Side-chain edits at the interface between a nanobody and a HicB-like antitoxin domain

Target, a HicB-like antitoxin domain-containing protein from Chloroflexota: MTFSGVRARKAMTDDERERLIQEIVARPYRKVISGDDMEGYLAEAPELPGCVTAGATVDEALEMLRDAMEGWIECALAAGDPIPEPEATCA

Starting nanobody (VHH): QVQLQESGGGLVQAGGSLRLSCAVSGITSPPEIMYWYRQAPGKQRELVAIILISGKAFYADSAKGRFTISRDNTKNTVYLQMDNLKPEDTAVYYCNAFLGRRFYWGQGTQVTVSS

Predicted complex (target, then binder):
């Protein structure tokens, strides 16, 4: 429903936008973690360009990544940009 | 209300150094993550460095060994020390913060490295 509501007489409410963000972020986007306990960890969602976070632990980096993905999606919705779909999963 | 303001850009000869600053205002706690990105004309924006609230830093390959990110949580300011600058470092440098599940961007500061 990324653009289907643009012709509505009024903009999407904050609650409606949040629900859409949560629906999109729940899709099976790839998440890539790299690093180690000495240097810390980077986490990225490669299908969402620029969506990169970091943490001292793997769990911290992944928590931050979910939040960053939500922010990325919100920014794309606000700009009217297409949101990439996750790549197909293996059968 | 959250605002990021970069400064310290300018013209420098190859081999020279610059120190960029980014002041964050309108916040009640330090950002969880601060970033420097850059974008050269006709190129995609690329990550340069990341710094966590703890001070732990991560660097893109292009920045390793030459650039140092740091932060001062008492001033809510992040810095990028750039040494041994090359013409290919010419770009607009953007400060970026992740705070409260949102990204906030600065307006950018131009860095131009002449040969």
């Amino acid at each position: 429903m990324t653009f289907s509501g643009v012709r509505a007489r009024k903009a999407m409410t904050d609650d409606e936008r949040e629900r859409l963000i949560q629906e999109i972020v729940a899709r099976p986007y790839r998440k890539v973690i790299s690093g180690d306990d000495m240097e810390g960890y980077l986490a990225e969602a490669p299908e969402l360009p620029g969506c990169v976070t970091a943490g001292a632990t793997v769990d911290e980096a992944l928590e931050m990544l979910r939040d960053a993905m939500e922010g990325w999606i919100e920014c794309a919705l606000a700009a009217g940009d297409p949101i990439p779909e996750p790549e197909a999963t293996c059968a | 209300q959250v605002q990021l303001q970069e400064s310290g850009g300018g013209l420098v000869q190859a081999g020279g150094s610059l120190r960029l600053s980014c002041a964050v205002s309108g916040i009640t706690s330090p950002p969880e993550i601060m970033y420097w990105y850059r974008q050269a004309p006709g190129k995609q924006r690329e990550l340069v460095a990341i710094i966590l609230i703890s001070g732990k830093a991560f660097y893109a390959d292009s920045a390793k060994g030459r650039f140092t990110i740091s932060r001062d949580n008492t001033k809510n300011t992040v810095y990028l020390q750039m040494d041994n600058l090359k013409p290919e470092d010419t770009a607009v440098y953007y400060c970026n913060a992740f705070l409260g599940r949102r990204f906030y961007w600065g307006q950018g500061t131009q860095v131009t490295v002449s040969s």

The site had two parts. Target strands and loops around Glu39 to Leu42 and Gly50 to Gly55 faced mainly CDR1 and CDR2. A helical surface, with Met64, Ala68 and Gly71 among the acidic Glu18, Asp67, Glu70 and Glu74, faced mainly CDR3. Structures were modelled and their effects on binding computed; nothing was measured.

Residues are numbered sequentially along each chain, without an antibody numbering scheme. Edits were always to the nanobody. Each mutant was built on and compared with the parent sequence, the best design at that point, which was retained unless stated otherwise.

1. The first mutant had threonine in place of Leu52, a CDR2 residue resting on target Ala54 and Gly55. It was predicted to bind much more tightly and became the parent sequence. Thr52 touched only Ala54, and hydrogen bonds from nanobody Tyr37 and Lys56 to the backbone of target Gly50 and Glu39 disappeared. These losses do not explain the gain, though a smaller side chain may have sat more easily against the strand.

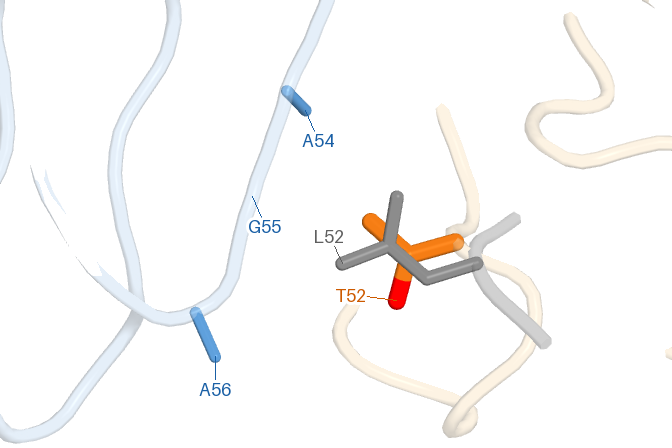
Threonine in place of Leu52 near target Ala54, Gly55 and Ala56, with the old side chain gray, the new one orange and target residues blue. The close-ups each come from a single predicted structure, whose polar contacts are dashed; the text follows the consensus of the predictions, so the two can differ.

2. Lysine was put in place of Arg101 in CDR3, which formed salt bridges with target Glu18, Glu70 and Glu74 and lay against Asp67, Glu70 and Gly71. The edit was predicted to be roughly neutral. Lys101 touched and paired with Asp67 alone, suggesting that a positive charge mattered more than its particular partners.

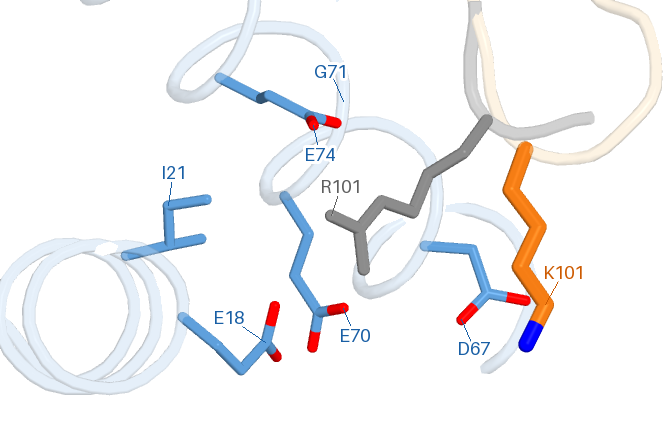
Lysine in place of Arg101, with target Glu18, Asp67, Glu70 and Glu74.

3. Leucine was tried in place of Phe98, whose CDR3 ring covered target Met64, Asp67 and Ala68. Computed binding went down sharply. No reliable complex was obtained, so a reduced covering of the helix in this background is only a possible cause.

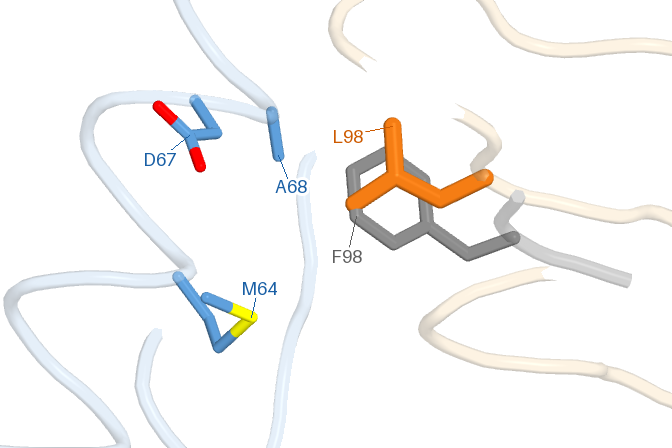
Leucine in place of Phe98 beside target Met64, Asp67 and Ala68.

4. This mutant combined methionine in place of Tyr35 (CDR1), arginine in place of Lys56 and valine in place of Phe58 (both CDR2). Tyr35 touched target Val52 and hydrogen-bonded to its backbone, Lys56 bonded to the Met38 backbone, and Phe58 spanned Glu39 to Leu42 and Ala54. The mutant was a far poorer predicted binder, with no dependable placement. Losing the hydroxyl or the broad ring could each have contributed.

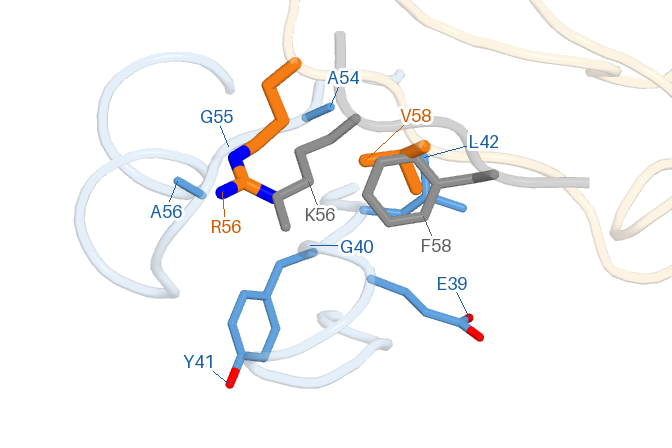
Valine in place of Phe58 and arginine in place of Lys56, near target Glu39 to Leu42 and Ala54.

5. Histidine was introduced in place of Arg101, the partner of three target glutamates. The edit was predicted to weaken binding. His101 touched only Asp67, and nanobody Phe58 lost target Glu39. Shorter than lysine or arginine and mostly uncharged, histidine probably served this acidic patch less well.

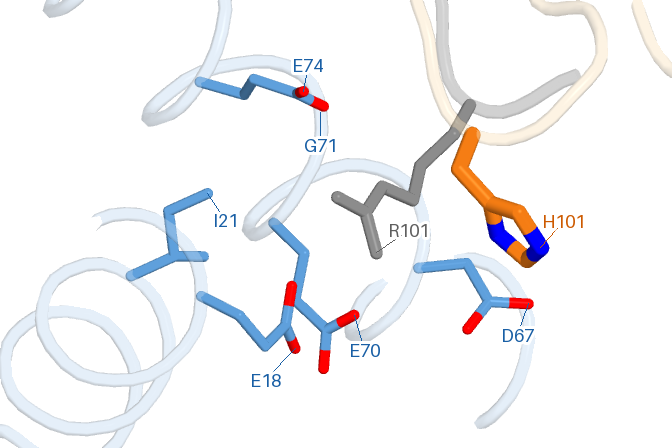
Histidine in place of Arg101, with target Glu18, Asp67, Glu70 and Glu74.

6. Three CDR2 edits came together: valine in place of Ile50, asparagine in place of Thr52 and histidine in place of Phe58. Ile50 grazed target Leu42, Val52 and Ala54, Thr52 met Ala54, and Phe58 covered the patch around Tyr41. Predicted binding was much weaker, and the orientation uncertain. A smaller, more polar face may have suited these largely nonpolar strands poorly.

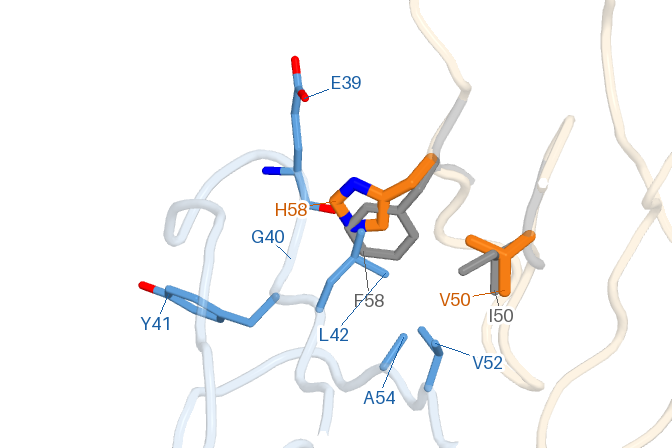
Histidine in place of Phe58 and valine in place of Ile50, overlaid on the parent pose near target Tyr41, Leu42, Val52 and Ala54.

7. The next mutant carried tryptophan in place of Glu32 (CDR1), phenylalanine in place of Thr52 and arginine in place of Phe58. The old residues lay on target Met64, Ala54 and the Tyr41 patch, respectively. The set was predicted to be strongly deleterious. No convincing arrangement emerged; crowding by the new rings and a charge on the nonpolar patch were both plausible causes.

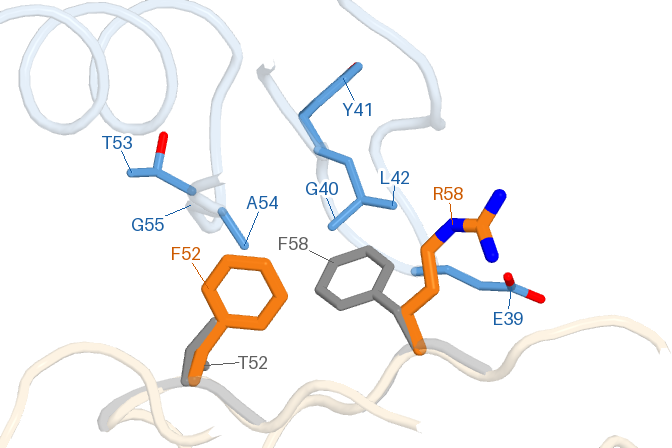
Arginine in place of Phe58 and phenylalanine in place of Thr52, overlaid on the parent pose near target Tyr41, Leu42 and Ala54.

8. Isoleucine in place of Glu32 and asparagine in place of Ile33, both in CDR1, accompanied lysine in place of Phe103 in CDR3. The original residues contacted target Met64, Thr53 and Ala68, in that order. Computed binding fell steeply, and the nanobody could not be placed with confidence. Two hydrophobic contact residues had become polar, which may have contributed.

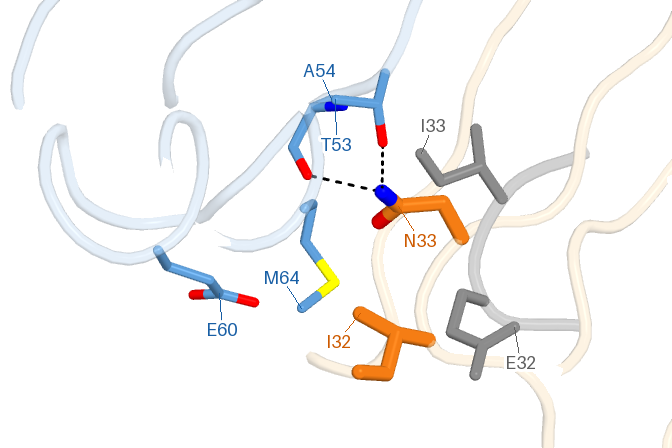
Asparagine in place of Ile33 and isoleucine in place of Glu32, near target Thr53, Glu60 and Met64.

9. The same positions, facing target Met64, Thr53 and Ala68, received asparagine in place of Glu32, methionine in place of Ile33 and valine in place of Phe103. This mutant was predicted to bind far more weakly, again without a trustworthy model. Keeping positions 33 and 103 hydrophobic was thus insufficient, perhaps because their shapes mattered or because Glu32 was also gone.

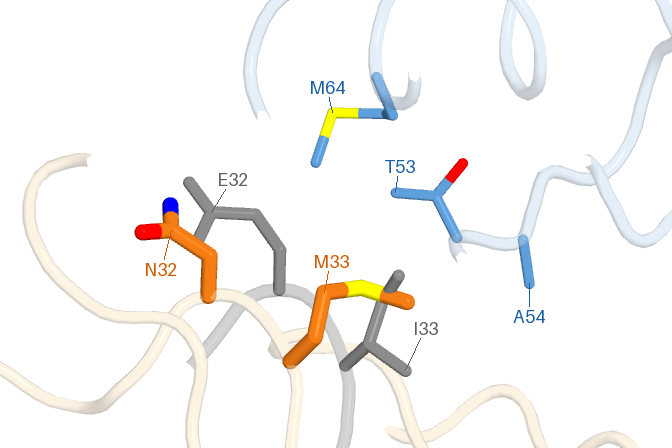
Methionine in place of Ile33 and asparagine in place of Glu32, near target Thr53, Ala54 and Met64.

10. Leucine in place of Glu32, which lay against target Met64, was tested alone. It was predicted to weaken binding greatly and left the complex unresolved. The Met64 contact does not explain this, since leucine ordinarily suits methionine. Glutamate may have supported the loop's shape, and its removal might have sufficed to undermine the three preceding mutants.

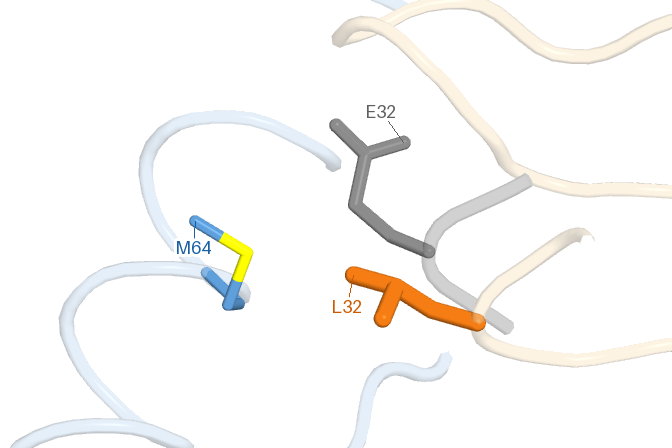
Leucine in place of Glu32 beside target Met64.

11. Valine was placed in the position of Phe98, over target Met64, Asp67 and Ala68. The result was a much poorer predicted binder with no settled orientation. Short and branched at its β-carbon, valine may have been unable to reach across the helix.

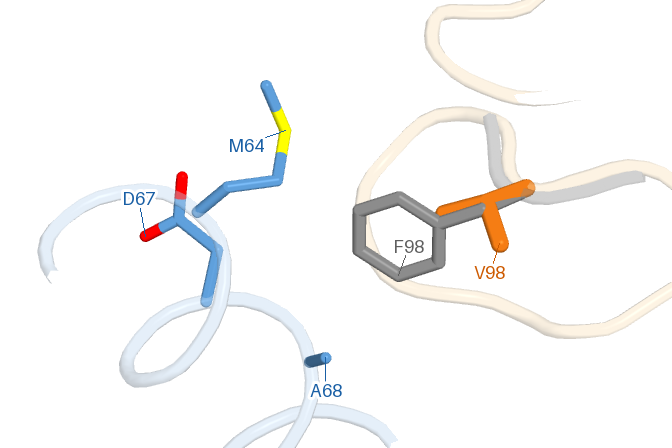
Valine in place of Phe98, overlaid on the parent pose by target Met64, Asp67 and Ala68.

12. This mutant had leucine in place of Lys56, leucine in place of Phe98 and arginine in place of Leu99. Lys56 bonded to the target Met38 backbone, Phe98 covered Met64, Asp67 and Ala68, and Leu99 in CDR3 had no consistent partner. Computed binding went up markedly, and all three edits entered the parent sequence. Leu56 lay on target Gly40 and Gly55, Leu98 kept Asp67 and Ala68, and Arg99 made no lasting contact. Nanobody Arg101 gained a backbone-to-backbone hydrogen bond with target Gly71, while Arg102 settled against Glu74 and Phe103 against Gly71. Contacts from Ile33 to target Thr53, Phe58 to Glu39 and Arg101 to Glu74 were lost. Glycines leave room for close packing, which may have favored Leu56, but no edit can be credited separately. Leu98, deleterious alone, evidently depended on its companions.

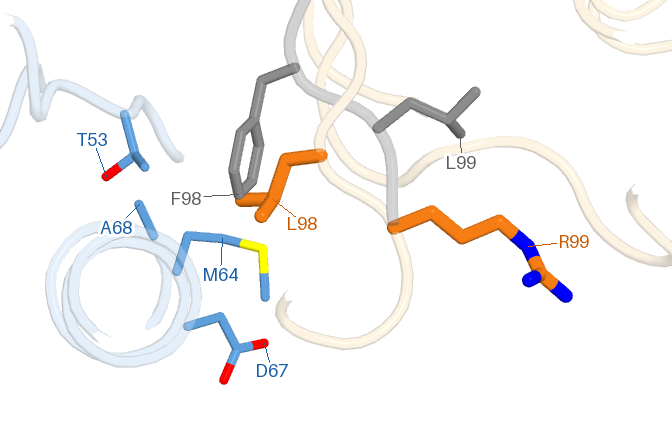
Leucine in place of Phe98 and arginine in place of Leu99, near target Met64, Asp67 and Ala68.

13. Phenylalanine in place of Tyr35 was joined by methionine in place of Leu98 and tyrosine in place of Phe103. Tyr35 bonded to the target Val52 backbone, Leu98 met Asp67 and Ala68, and Phe103 touched Ala68, Gly71 and Trp72. Together the edits were predicted to be highly deleterious. Phe35 still touched Val52 but lacked the hydrogen bond, Met98 lost Asp67, Tyr103 lost Trp72, and nanobody Arg102 no longer lay on Glu74. Conservative edits had apparently loosened both halves of the interface.

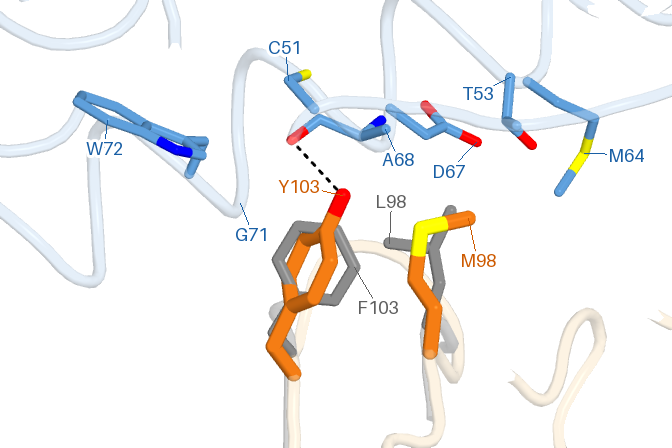
Tyrosine in place of Phe103 and methionine in place of Leu98, near target Asp67, Ala68, Gly71 and Trp72.

14. Threonine was put in place of Ser54, a CDR2 residue without a regular target contact. Computed binding was essentially unchanged. Thr54 also stayed clear of the target, so its added methyl group presumably had little to act on.

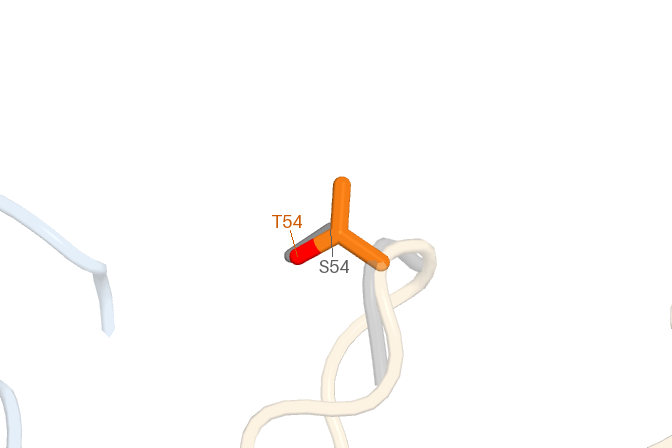
Threonine in place of Ser54, with no target residue near enough to be drawn.

15. Leucine in place of Glu32, methionine in place of Leu56 and valine in place of Phe58 altered the residues touching target Met64, the two glycines and the Tyr41 patch, respectively. The mutant was predicted to bind much more weakly and had no credible docking mode. Leu32 had been damaging alone in an earlier parent, so little could be inferred about the other edits.

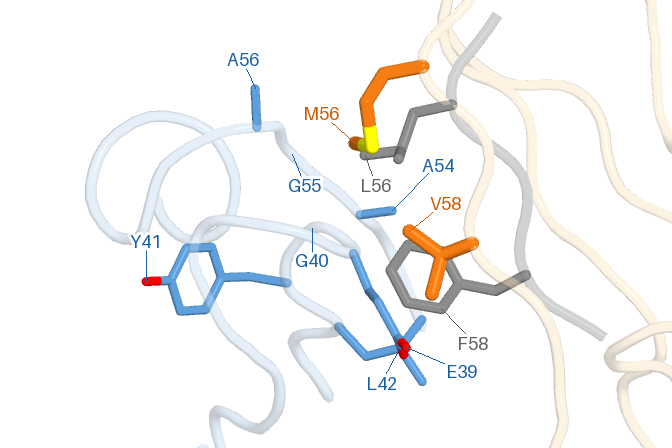
Valine in place of Phe58 and methionine in place of Leu56, near target Gly40, Tyr41, Leu42 and Gly55.

16. The edits here were asparagine in place of Tyr35, phenylalanine in place of Thr52 and lysine in place of Leu98. The old side chains met target Val52, Ala54, and Asp67 with Ala68, respectively. Computed binding dropped greatly, and the geometry was indeterminate. Asparagine may have been too short for the backbone bond, phenylalanine too bulky, or lysine too polar beside Ala68.

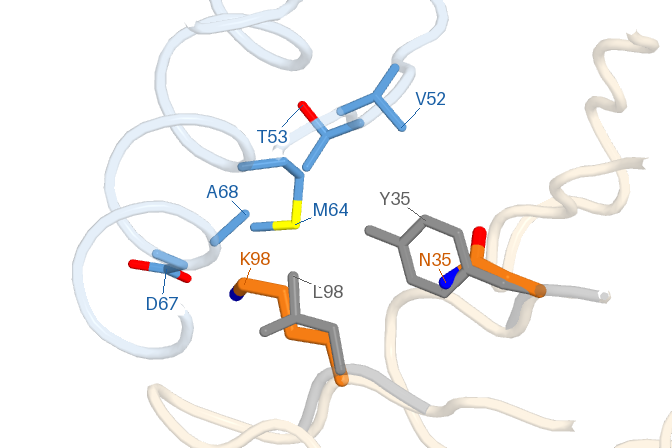
Lysine in place of Leu98 and asparagine in place of Tyr35, overlaid on the parent pose near target Val52, Asp67 and Ala68.

17. Proline in place of Thr52, isoleucine in place of Leu98 and lysine in place of Arg102 changed the partners of target Ala54, Asp67 with Ala68, and Glu74. The combination was predicted to weaken binding severely. With no reliable model the cause remained open, although proline could have distorted the CDR2 backbone.

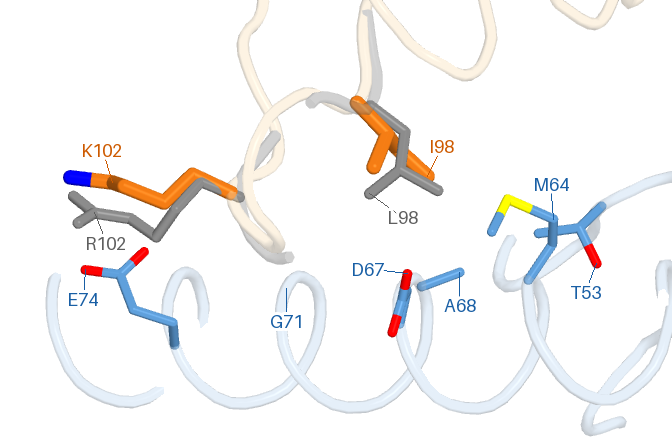
Isoleucine in place of Leu98 and lysine in place of Arg102, overlaid on the parent pose near target Asp67, Ala68 and Glu74.

18. This mutant carried threonine in place of Ser54, asparagine in place of Gly100 (CDR3) and lysine in place of Arg101. Only Arg101 had steady contacts, pairing with target Glu18 and Glu70, touching Asp67 and bonding to Gly71 through its backbone. The mutant was a better predicted binder and became the parent sequence. Lys101 kept all these except Glu18, while Thr54 and Asn100 had no stable partners. The contacts do not explain the gain. Thr54 and Lys101 had each been neutral before, so Asn100 may have helped by restraining the loop, but it was never tested alone.

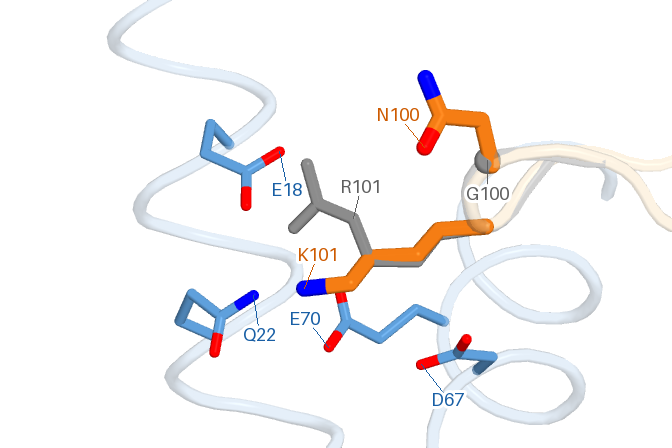
Lysine in place of Arg101 and asparagine in place of Gly100, near target Glu18, Gln22, Asp67 and Glu70.

19. Isoleucine was tested alone in place of Leu98, which lay on target Asp67 and Ala68. Computed binding went down substantially. Ile98 kept both contacts, but nanobody Leu56 left the two target glycines and Lys101 no longer lay against Glu70. Framework Tyr37 and Leu47 gained contacts with target Gly50 and Val52. The β-branch may have shifted the whole nanobody, echoing the poor prediction for valine here.

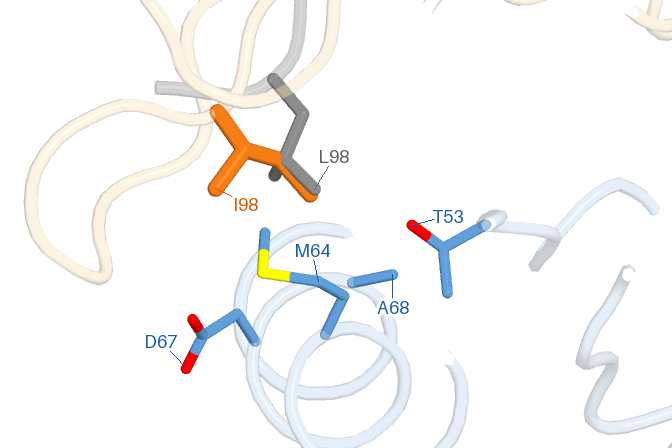
Isoleucine in place of Leu98 beside target Met64, Asp67 and Ala68.

The best design overall was mutant 18, a far better predicted binder than the start, with a confidently modelled interface. It carried Thr52, Thr54, Leu56, Leu98, Arg99, Asn100 and Lys101.

Final sequence: QVQLQESGGGLVQAGGSLRLSCAVSGITSPPEIMYWYRQAPGKQRELVAIITITGLAFYADSAKGRFTISRDNTKNTVYLQMDNLKPEDTAVYYCNALRNKRFYWGQGTQVTVSS

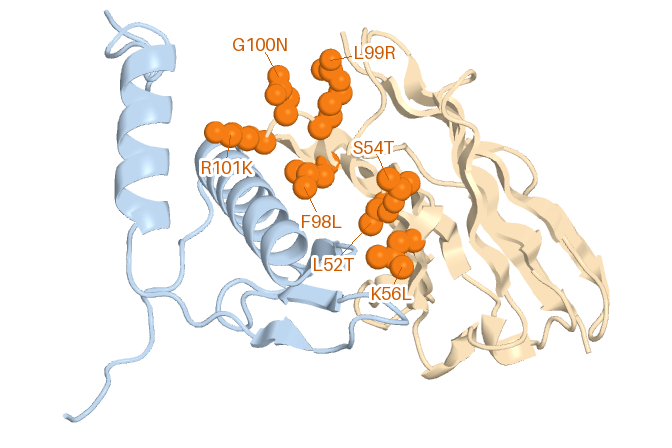
The final complex, with the target pale blue, the nanobody pale orange and side chains that differ from the start as orange spheres.

On the target's strands, the predictions favored close, largely nonpolar packing: a small threonine at nanobody position 52 against Ala54, leucine at 56 over Gly40 and Gly55, and phenylalanine at 58 across Gly40, Tyr41, Leu42 and Ala54. Tyr35 supplied a hydrogen bond to the target Val52 backbone. Support for positions 35, 56 and 58 came only from combined edits.

On the helices, the predictions favored keeping nanobody Glu32 and Ile33 against target Met64, and Phe103 over Ala68, Gly71 and Trp72. Position 98 suited a hydrophobic side chain without a β-branch, either phenylalanine or, alongside Leu56 and Arg99, leucine. The acidic rim suited long, positive side chains, with lysine or arginine at 101 and Arg102, which in the final design paired with target Glu18 and lay on Glu74. The clearest edits to avoid were leucine at 32, valine or isoleucine at 98 and histidine at 101. Every mutant that replaced Tyr35, Phe58 or Phe103, or put a ring at 52, was also predicted to bind far more weakly.